Student: Which surface does this antibody Fv cover on its target, an ArnR1-like winged helix-turn-helix protein from Sulfolobales?

Target: MVKCSIEILNAILVAVYDATNGSLSAHVPLEAILRRFPGHLRGDVRRCVKELIKRGLLTLHPTRGSTTYQLTQRGLECATRLIKGEISSIEECY

Starting heavy and light chains: VH: QVQLVQSGAEVKKPGASVKVSCKASGYNITDDYMHWVRQAPGQRLEWMGDIRRRSGRTGYNQKFKGRVTITRDTSASTAYMELSSLRSEDTAVYYCARQYNWENNSWGQGTLVTVSS VL: DIVMTQSPLSLPVTPGEPASISCRSRQSLLEFYLDTFLAWYLQKPGQSPQLLIYKASDRASGVPDRFSGSGSGTDFTLKISRVEAEDVGVYYCFQGFTTQKTFGGGTKLEIK

Backbone model:
């Protein structure tokens, strides 16, 4: 199994930040995350979003029809610091 | 006020090592990233690596992996970059650069290292 | 590594006229979020580099509004609406997204 690169993990976290407009109460379906990436990367994104959950930066938010994804407090802080240039890698967040 | 003062110019022979220091004042060096960037005469800026805030973990440009060591002495408020197995193409100005975030960053004055036989 | 290609390499400009500097990435994976980590630096003669633009279009504190950045994907532009003598120096684009951070080749702006 190919491990998730730090670059793809950084990109997914920024993508979720964009998709939720930085809101801790917003939650988005996986497709909202995937469509922010080119098609050939979406398999990697689907696989690697789970790693962000494992690392406590994202959480699942169940709905009736599907599973949605949401920033945790730590995830929001991490994404914000990454975007502001305070850190260069999500490795500083867990 | 944040200030980064680097060690003086160095002249080295090929095969030697050089260790450049960067003394920080005005903040705690464990609070920010410290980057090292070099610039050979007439050439672009080139990122060499960094040492991270609290953890002190380092990241290196793959081009220099094995030859560059970045360290710091927190009690002396000083960061170091050591480049080994020097070659003539390593002649450059070496900068330390502190980064709090994009808007708040500082650069040292630069240290010229000349490698000649 | 992301290769950042700048053009032109040399840019002589008449004072008061506009200037435009291009920066292009060849890397496809990062192009969706490269703008988030795209910066422009100016190195004036005899000085350390200074940040002008970050996140492709945001001006750093104290940077005059005659400087503007734009672009997305793989193509980025720095514009100076009216060049002044103090703008002389070498301009570098920079990407900080990958662990292998890279600068462009530089564009030397000079007054003719």
């Amino acid at each position: 199994m190919v491990k998730c690169s730090i670059e793809i993990l950084n990109a997914i976290l920024v993508a979720v930040y964009d998709a939720t407009n930085g809101s801790l109460s917003a939650h988005v379906p996986l497709e909202a995350i995937l469509r922010r990436f080119p098609g050939h990367l979406r398999g990697d994104v689907r696989r690697c979003v789970k790693e962000l959950i494992k690392r406590g930066l994202l959480t699942l938010h169940p709905t009736r029809g599907s599973t949605t994804y949401q920033l945790t407090q730590r995830g929001l802080e991490c994404a914000t610091r990454l975007i502001k240039g305070e850190i260069s890698s999500i490795e500083e967040c867990y | 006020q944040v200030q980064l003062v680097q060690s003086g110019a160095e002249v080295k022979k090929p095969g030697a090592s050089v260790k450049v220091s960067c003394k920080a004042s005005g903040y705690n060096i464990t609070d920010d990233y410290m980057h090292w960037v070099r610039q050979a005469p007439g050439q672009r800026l080139e990122w060499m690596g960094d040492i991270r805030r609290r953890s002190g973990r380092t990241g290196y440009n793959q081009k220099f992996k094995g030859r560059v060591t970045i360290t710091r002495d927190t009690s002396a408020s000083t960061a170091y970059m050591e480049l080994s197995s020097l070659r003539s193409e390593d002649t450059a100005v070496y900068y330390c650069a502190r980064q709090y975030n994009w808007e708040n960053n500082s650069w040292g004055q630069g240290t010229l290292v000349t490698v000649s036989s | 590594d992301i290769v950042m290609t700048q053009s032109p390499l040399s840019l002589p400009v008449t004072p008061g006229e506009p200037a435009s500097i291009s920066c292009r990435s060849r890397q496809s994976l990062l192009e969706f979020y490269l703008d988030t980590f795209l910066a422009w630096y100016l190195q004036k003669p005899g000085q350390s580099p200074q940040l002008l633009i970050y996140k492709a279009s945001d001006r750093a504190s104290g940077v005059p509004d005659r400087f503007s950045g734009s672009g997305s994907g793989t193509d980025f532009t720095l514009k100076i609406s009216r060049v002044e003598a103090e703008d002389v120096g070498v301009y570098y684009c920079f990407q900080g997204f990958t662990t292998q951070k890279t600068f462009g080749g530089g564009t030397k702006l000079e007054i003719k």

Tutor: The light chain covers helical surface around target Glu7 and Val14, plus Arg36 to Leu41. The heavy chain mainly covers Ile83 to Glu92. Numbering runs sequentially along each chain. All structures and outcomes here are computed, with nothing measured.

Student: The first candidate changes heavy tryptophan 102 to phenylalanine and light threonine 36 to leucine. What happens?

Tutor: The tryptophan lies against target Lys84 and Gly85 and hydrogen-bonds to the Ile83 and Lys84 backbone; the threonine touches Ile83. Predicted affinity is higher, making this the current lead. Phe102 covers all three residues and keeps the Lys84 bond, Leu36 grazes Val14, and light Lys55 now bonds to the Ile83 backbone. Nonpolar packing may help, but neither substitution can be credited alone.

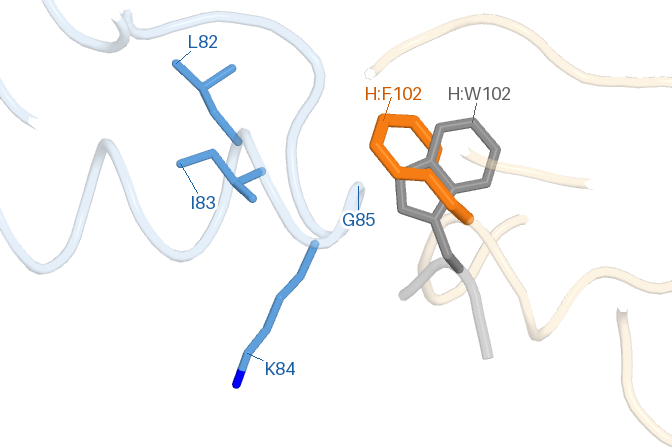
Heavy tryptophan 102 to phenylalanine beside target Leu82 to Gly85, with the old side chain gray, the new orange and the target blue. Here and below, any dashes link polar atoms that lie close in one sampled model; the text follows the consensus of the predictions, so the two can differ.

Student: What about light aspartate 35 to asparagine? It has no steady target contact.

Tutor: Predicted affinity is essentially unchanged, so the lead stays. Asparagine makes no lasting contact either, suggesting this charge matters little.

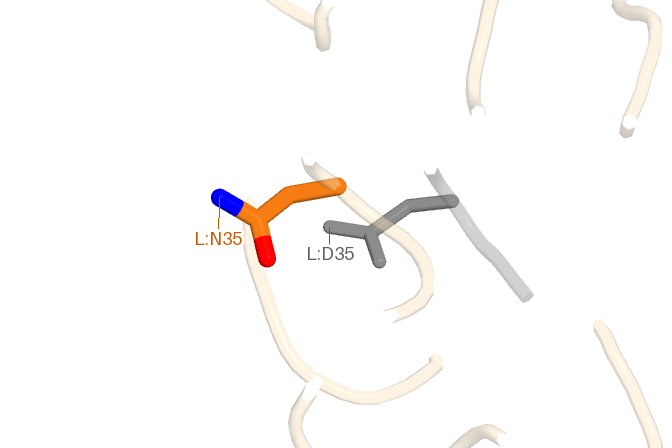
Light aspartate 35 to asparagine, with no target residue near enough to draw.

Student: And heavy asparagine 101 to leucine, with light phenylalanine 97 to arginine?

Tutor: The asparagine skims target Lys84 to Glu86, and the phenylalanine rests on Glu7. The predicted effect is strongly negative, and the pair is dropped. No reliable pose emerges, so contacts cannot explain it.

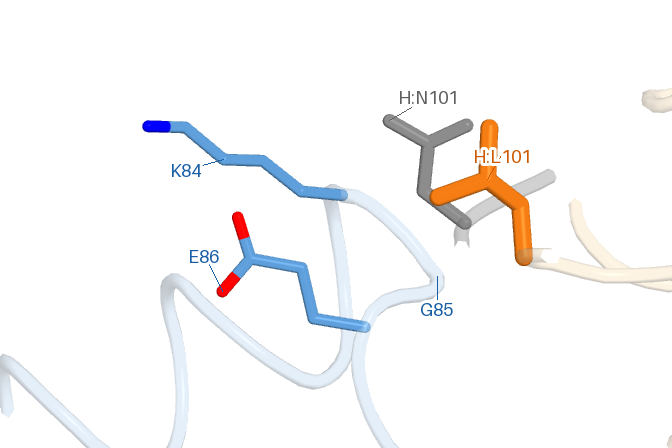
Heavy asparagine 101 to leucine beside target Lys84, Gly85 and Glu86.

Student: Suppose heavy tyrosine 33 goes to leucine and heavy phenylalanine 102 to isoleucine?

Tutor: The tyrosine contacts target Ile87 and hydrogen-bonds to Ser88; the phenylalanine covers Ile83 to Gly85. Predicted affinity is far lower, so both rings stay. The pose is uncertain, but aliphatic replacements may lack the flat faces and hydroxyl used here.

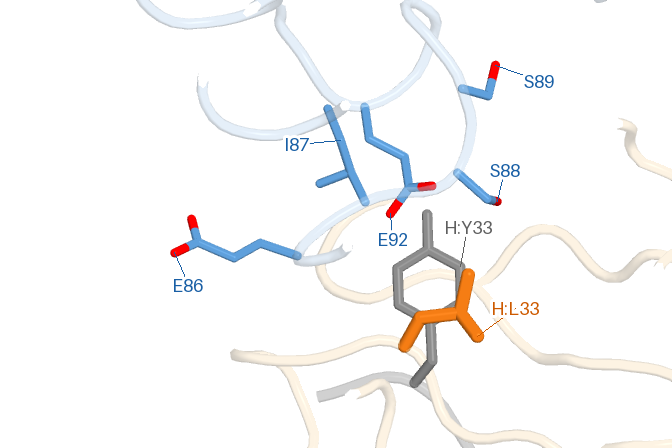
Heavy tyrosine 33 to leucine near target Glu86 to Ser89 and Glu92.

Student: How does light leucine 30 to proline fare? The leucine has no stable contact.

Tutor: The predicted effect is positive, and this becomes the current lead. Pro30 meets target Phe37 and Pro38. Light Phe32 gains Val14 and light Tyr33 hydrogen-bonds to Asn10, while their loop gives up contacts with Leu41 and Ala15. Proline restricts the backbone, perhaps holding the loop in a better-fitting shape.

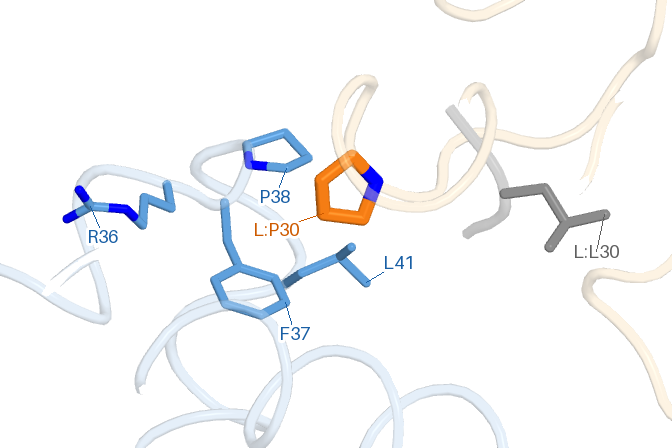
Light leucine 30 to proline near target Arg36, Phe37, Pro38 and Leu41, with the old binder overlaid on the new pose.

Student: Then light proline 30 to tryptophan, with light phenylalanine 37 to isoleucine?

Tutor: The proline sits on target Phe37 and Pro38; the phenylalanine brushes Leu82. Predicted affinity is much lower, and the lead stands. Trp30 contacts Glu7 instead, Ile37 has no steady partner, and the bonds to Asn10 and Ile83 disappear. The loop probably rearranges, through either substitution or both.

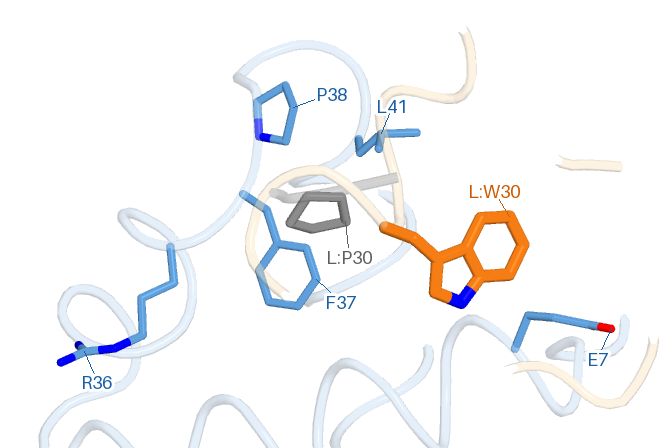
Light proline 30 to tryptophan with target Glu7, Arg36, Phe37, Pro38 and Leu41.

Student: What of heavy arginine 53 to glycine and heavy phenylalanine 102 to glutamate?

Tutor: The arginine bonds to the target's Glu86 backbone, though near the similarly charged Arg81. The phenylalanine covers Ile83 to Gly85. The pair has a large negative predicted effect and is discarded. Gly53 loses contact, and Glu102 only grazes Lys84. Lost packing and backbone bonds seem to outweigh any charge advantage.

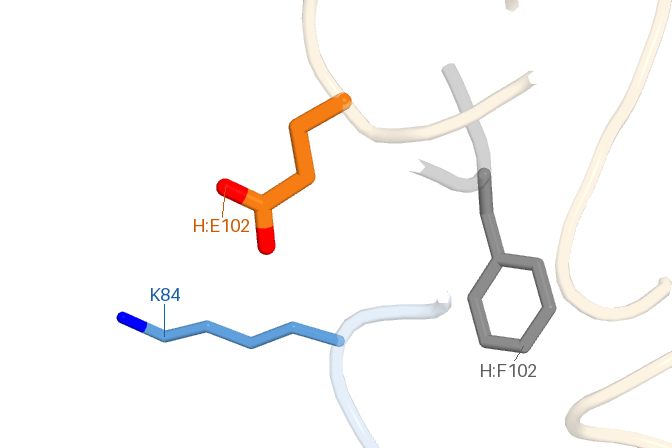
Heavy phenylalanine 102 to glutamate beside target Lys84, with the old binder overlaid on the new pose.

Student: And heavy serine 55 to lysine, plus light leucine 36 to tryptophan?

Tutor: The serine has no steady partner, while the leucine now rests on target Val14 and Ile83. Predicted affinity is far lower, so neither is kept. Lys55 of the heavy chain brushes Tyr94. Trp36 keeps leucine's partners, but light Tyr33 loses Asn10, possibly because the larger ring crowds the loop.

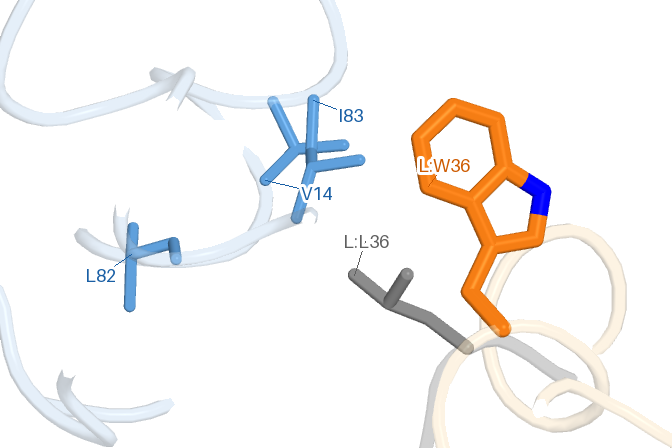
Light leucine 36 to tryptophan beside target Val14, Leu82 and Ile83.

Student: What follows from heavy tyrosine 100 to lysine and light threonine 98 to alanine?

Tutor: The tyrosine skims target Gly85 and Glu86; the threonine lies against Glu7. Predicted affinity is higher, and both enter the current lead. The new residues touch those same partners only lightly, and heavy Ser55 gains a hydrogen bond to Glu92. Lysine might suit the acidic surroundings, but no salt bridge appears and its share is unknown.

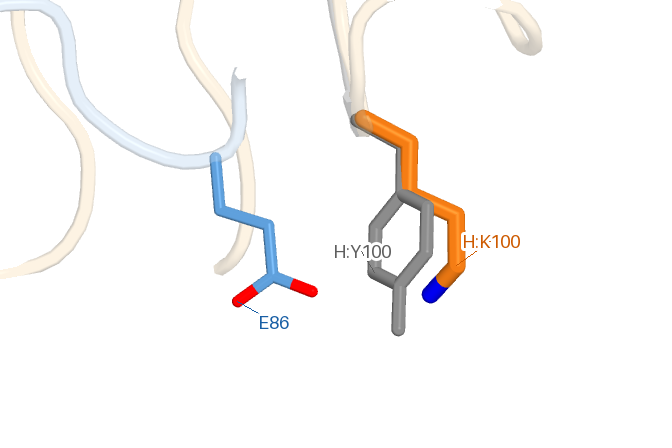
Heavy tyrosine 100 to lysine near target Glu86.

Student: How about heavy asparagine 101 to threonine? It skims target Lys84 to Glu86.

Tutor: The predicted effect is negative, so asparagine stays. Threonine skims the same residues, while light-chain contacts shift, gaining Ala11, Ala15 and Asp18 but losing His40 and packing on Asn10. Local contacts offer no clear explanation.

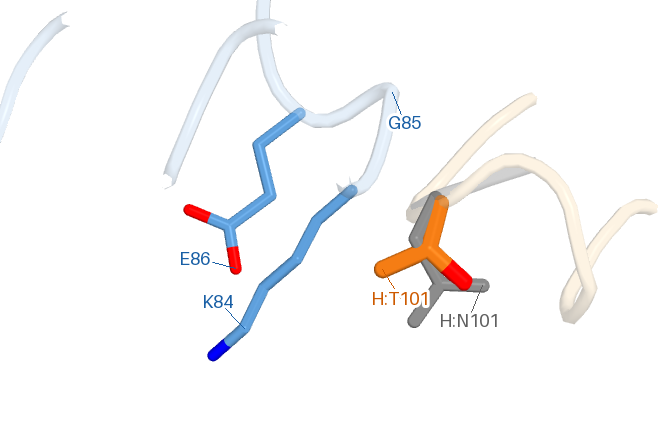
Heavy asparagine 101 to threonine beside target Lys84, Gly85 and Glu86.

Student: And heavy serine 55 to valine, with light phenylalanine 32 to tyrosine?

Tutor: The serine bonds to target Glu92; the phenylalanine contacts Val14, Ala15 and Arg36. Predicted affinity is lower, leaving the lead unchanged. Valine cannot make that bond, and Tyr32 retains only Arg36. Its hydroxyl may suit the nonpolar patch poorly, though either loss could matter.

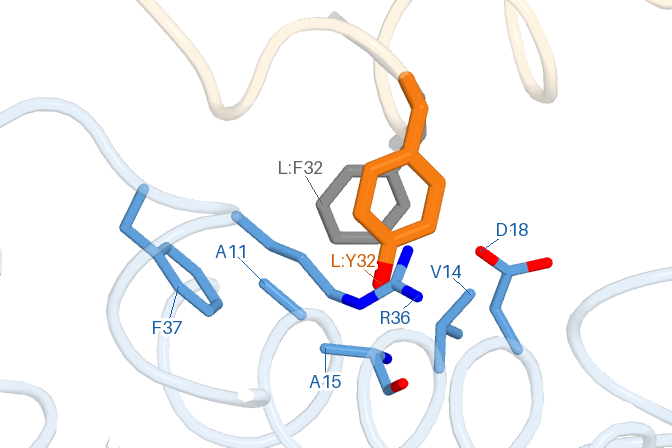
Light phenylalanine 32 to tyrosine among target Ala11, Val14, Ala15, Asp18, Arg36 and Phe37.

Student: What does heavy arginine 57 to tyrosine do?

Tutor: The arginine forms a salt bridge with target Glu92 and bonds to the Glu91 backbone. The predicted effect is negative, so arginine remains. Tyrosine holds neither contact, suggesting this acidic patch favors a long, positive side chain.

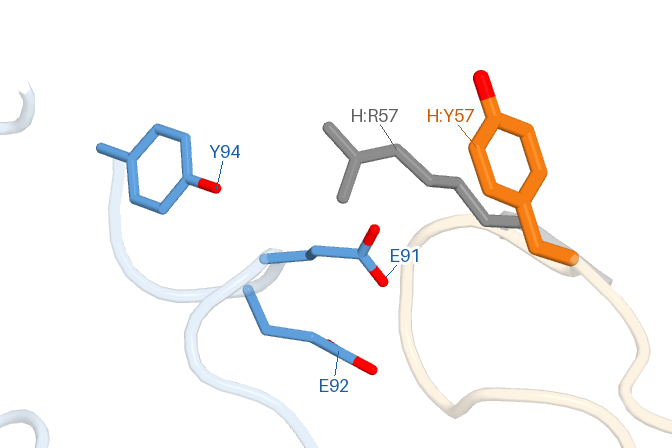
Heavy arginine 57 to tyrosine near target Glu91, Glu92 and Tyr94.

Student: Suppose heavy tyrosine 33 goes to asparagine and light tyrosine 33 to arginine?

Tutor: The heavy tyrosine holds target Ile87 and Ser88; the light one covers Asn10, Ala11 and Val14. Predicted affinity is much lower, and both tyrosines stay. The binder cannot be placed with confidence, so lost aromatic packing is only a plausible cause.

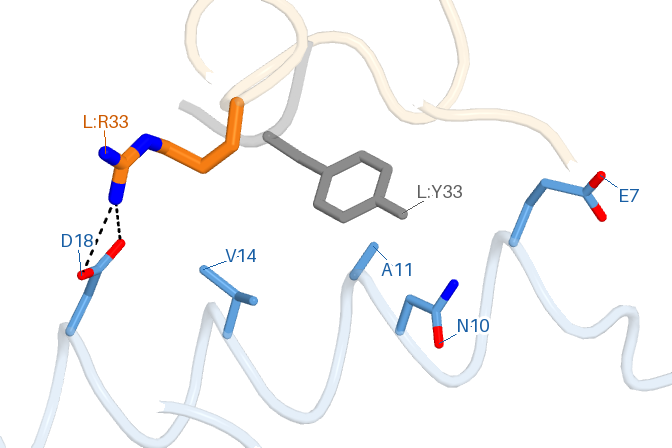
Light tyrosine 33 to arginine near target Glu7, Asn10, Ala11, Val14 and Asp18.

Student: And light alanine 98 to methionine? The alanine just brushes target Glu7.

Tutor: The predicted effect is about neutral, so alanine is retained. Methionine lies against Glu7, while light Tyr33 loses Val14. Extra contact here apparently brings no net gain.

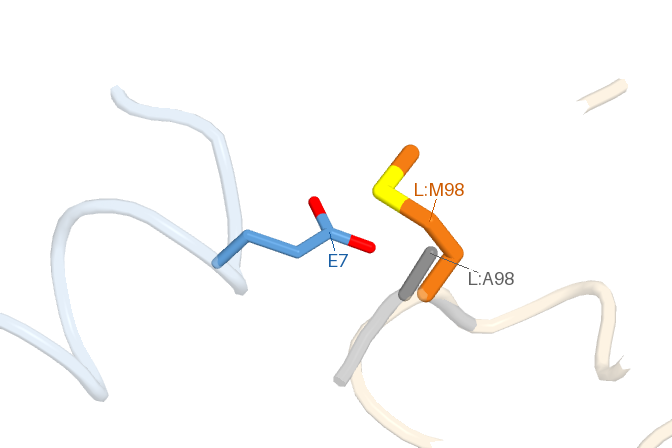
Light alanine 98 to methionine beside target Glu7.

Student: What about heavy phenylalanine 102 to tryptophan, with light phenylalanine 32 to glycine?

Tutor: The heavy ring covers target Ile83 to Gly85, the light ring Val14, Ala15 and Arg36. The predicted effect is strongly negative, and the lead holds. Trp102 recovers its starting contacts, but Gly32 makes no steady ones, and other contacts with Asn10, His40 and Glu92 vanish. Losing the light ring is a likely contributor, though it is not isolated.

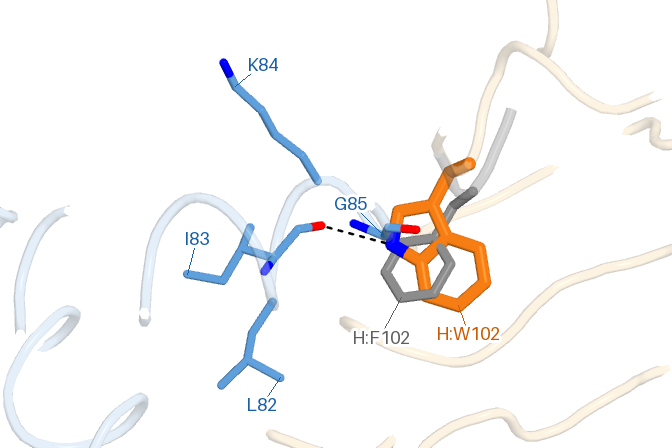
Heavy phenylalanine 102 to tryptophan beside target Leu82 to Gly85.

Student: Which design is best overall?

Tutor: The current lead, carrying heavy Lys100 and Phe102 with light Pro30, Leu36 and Ala98. Its predicted affinity is far higher than the starting design's, with a confidently modelled interface.

Final sequences: VH: QVQLVQSGAEVKKPGASVKVSCKASGYNITDDYMHWVRQAPGQRLEWMGDIRRRSGRTGYNQKFKGRVTITRDTSASTAYMELSSLRSEDTAVYYCARQKNFENNSWGQGTLVTVSS VL: DIVMTQSPLSLPVTPGEPASISCRSRQSLPEFYLDLFLAWYLQKPGQSPQLLIYKASDRASGVPDRFSGSGSGTDFTLKISRVEAEDVGVYYCFQGFATQKTFGGGTKLEIK

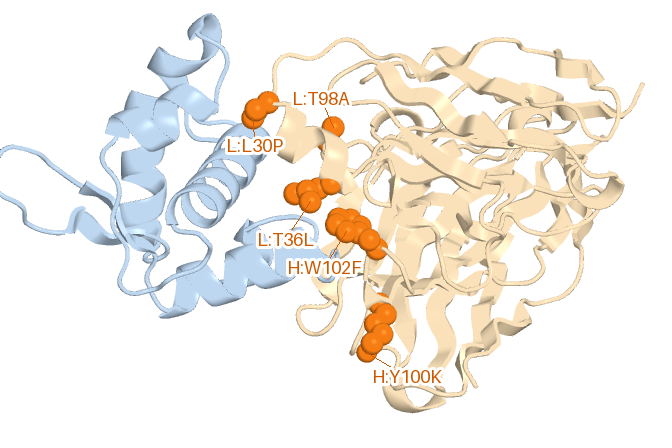
The final complex, target pale blue and binder pale orange, with side chains that differ from the start as orange spheres.

Student: So what does this target want from a binder?

Tutor: The predictions favor aromatic rings at heavy 102 over target Ile83 to Gly85, heavy 33 at Ile87 and Ser88, and light 32 and 33 around Val14. They favor proline at light 30 beside Phe37, and leucine at light 36 against Ile83. Around target Glu91 and Glu92, they favor heavy Arg57 for charge and Ser55 for hydrogen bonding, while light Thr99 bonds to Glu7 throughout the start and final poses.

They disfavor replacing those rings with small, aliphatic or charged residues, or placing tryptophan at light 30 or 36, although that evidence comes from paired substitutions. Single substitutions argue for keeping heavy Arg57 and Asn101, while light 35 and 98 appear more tolerant.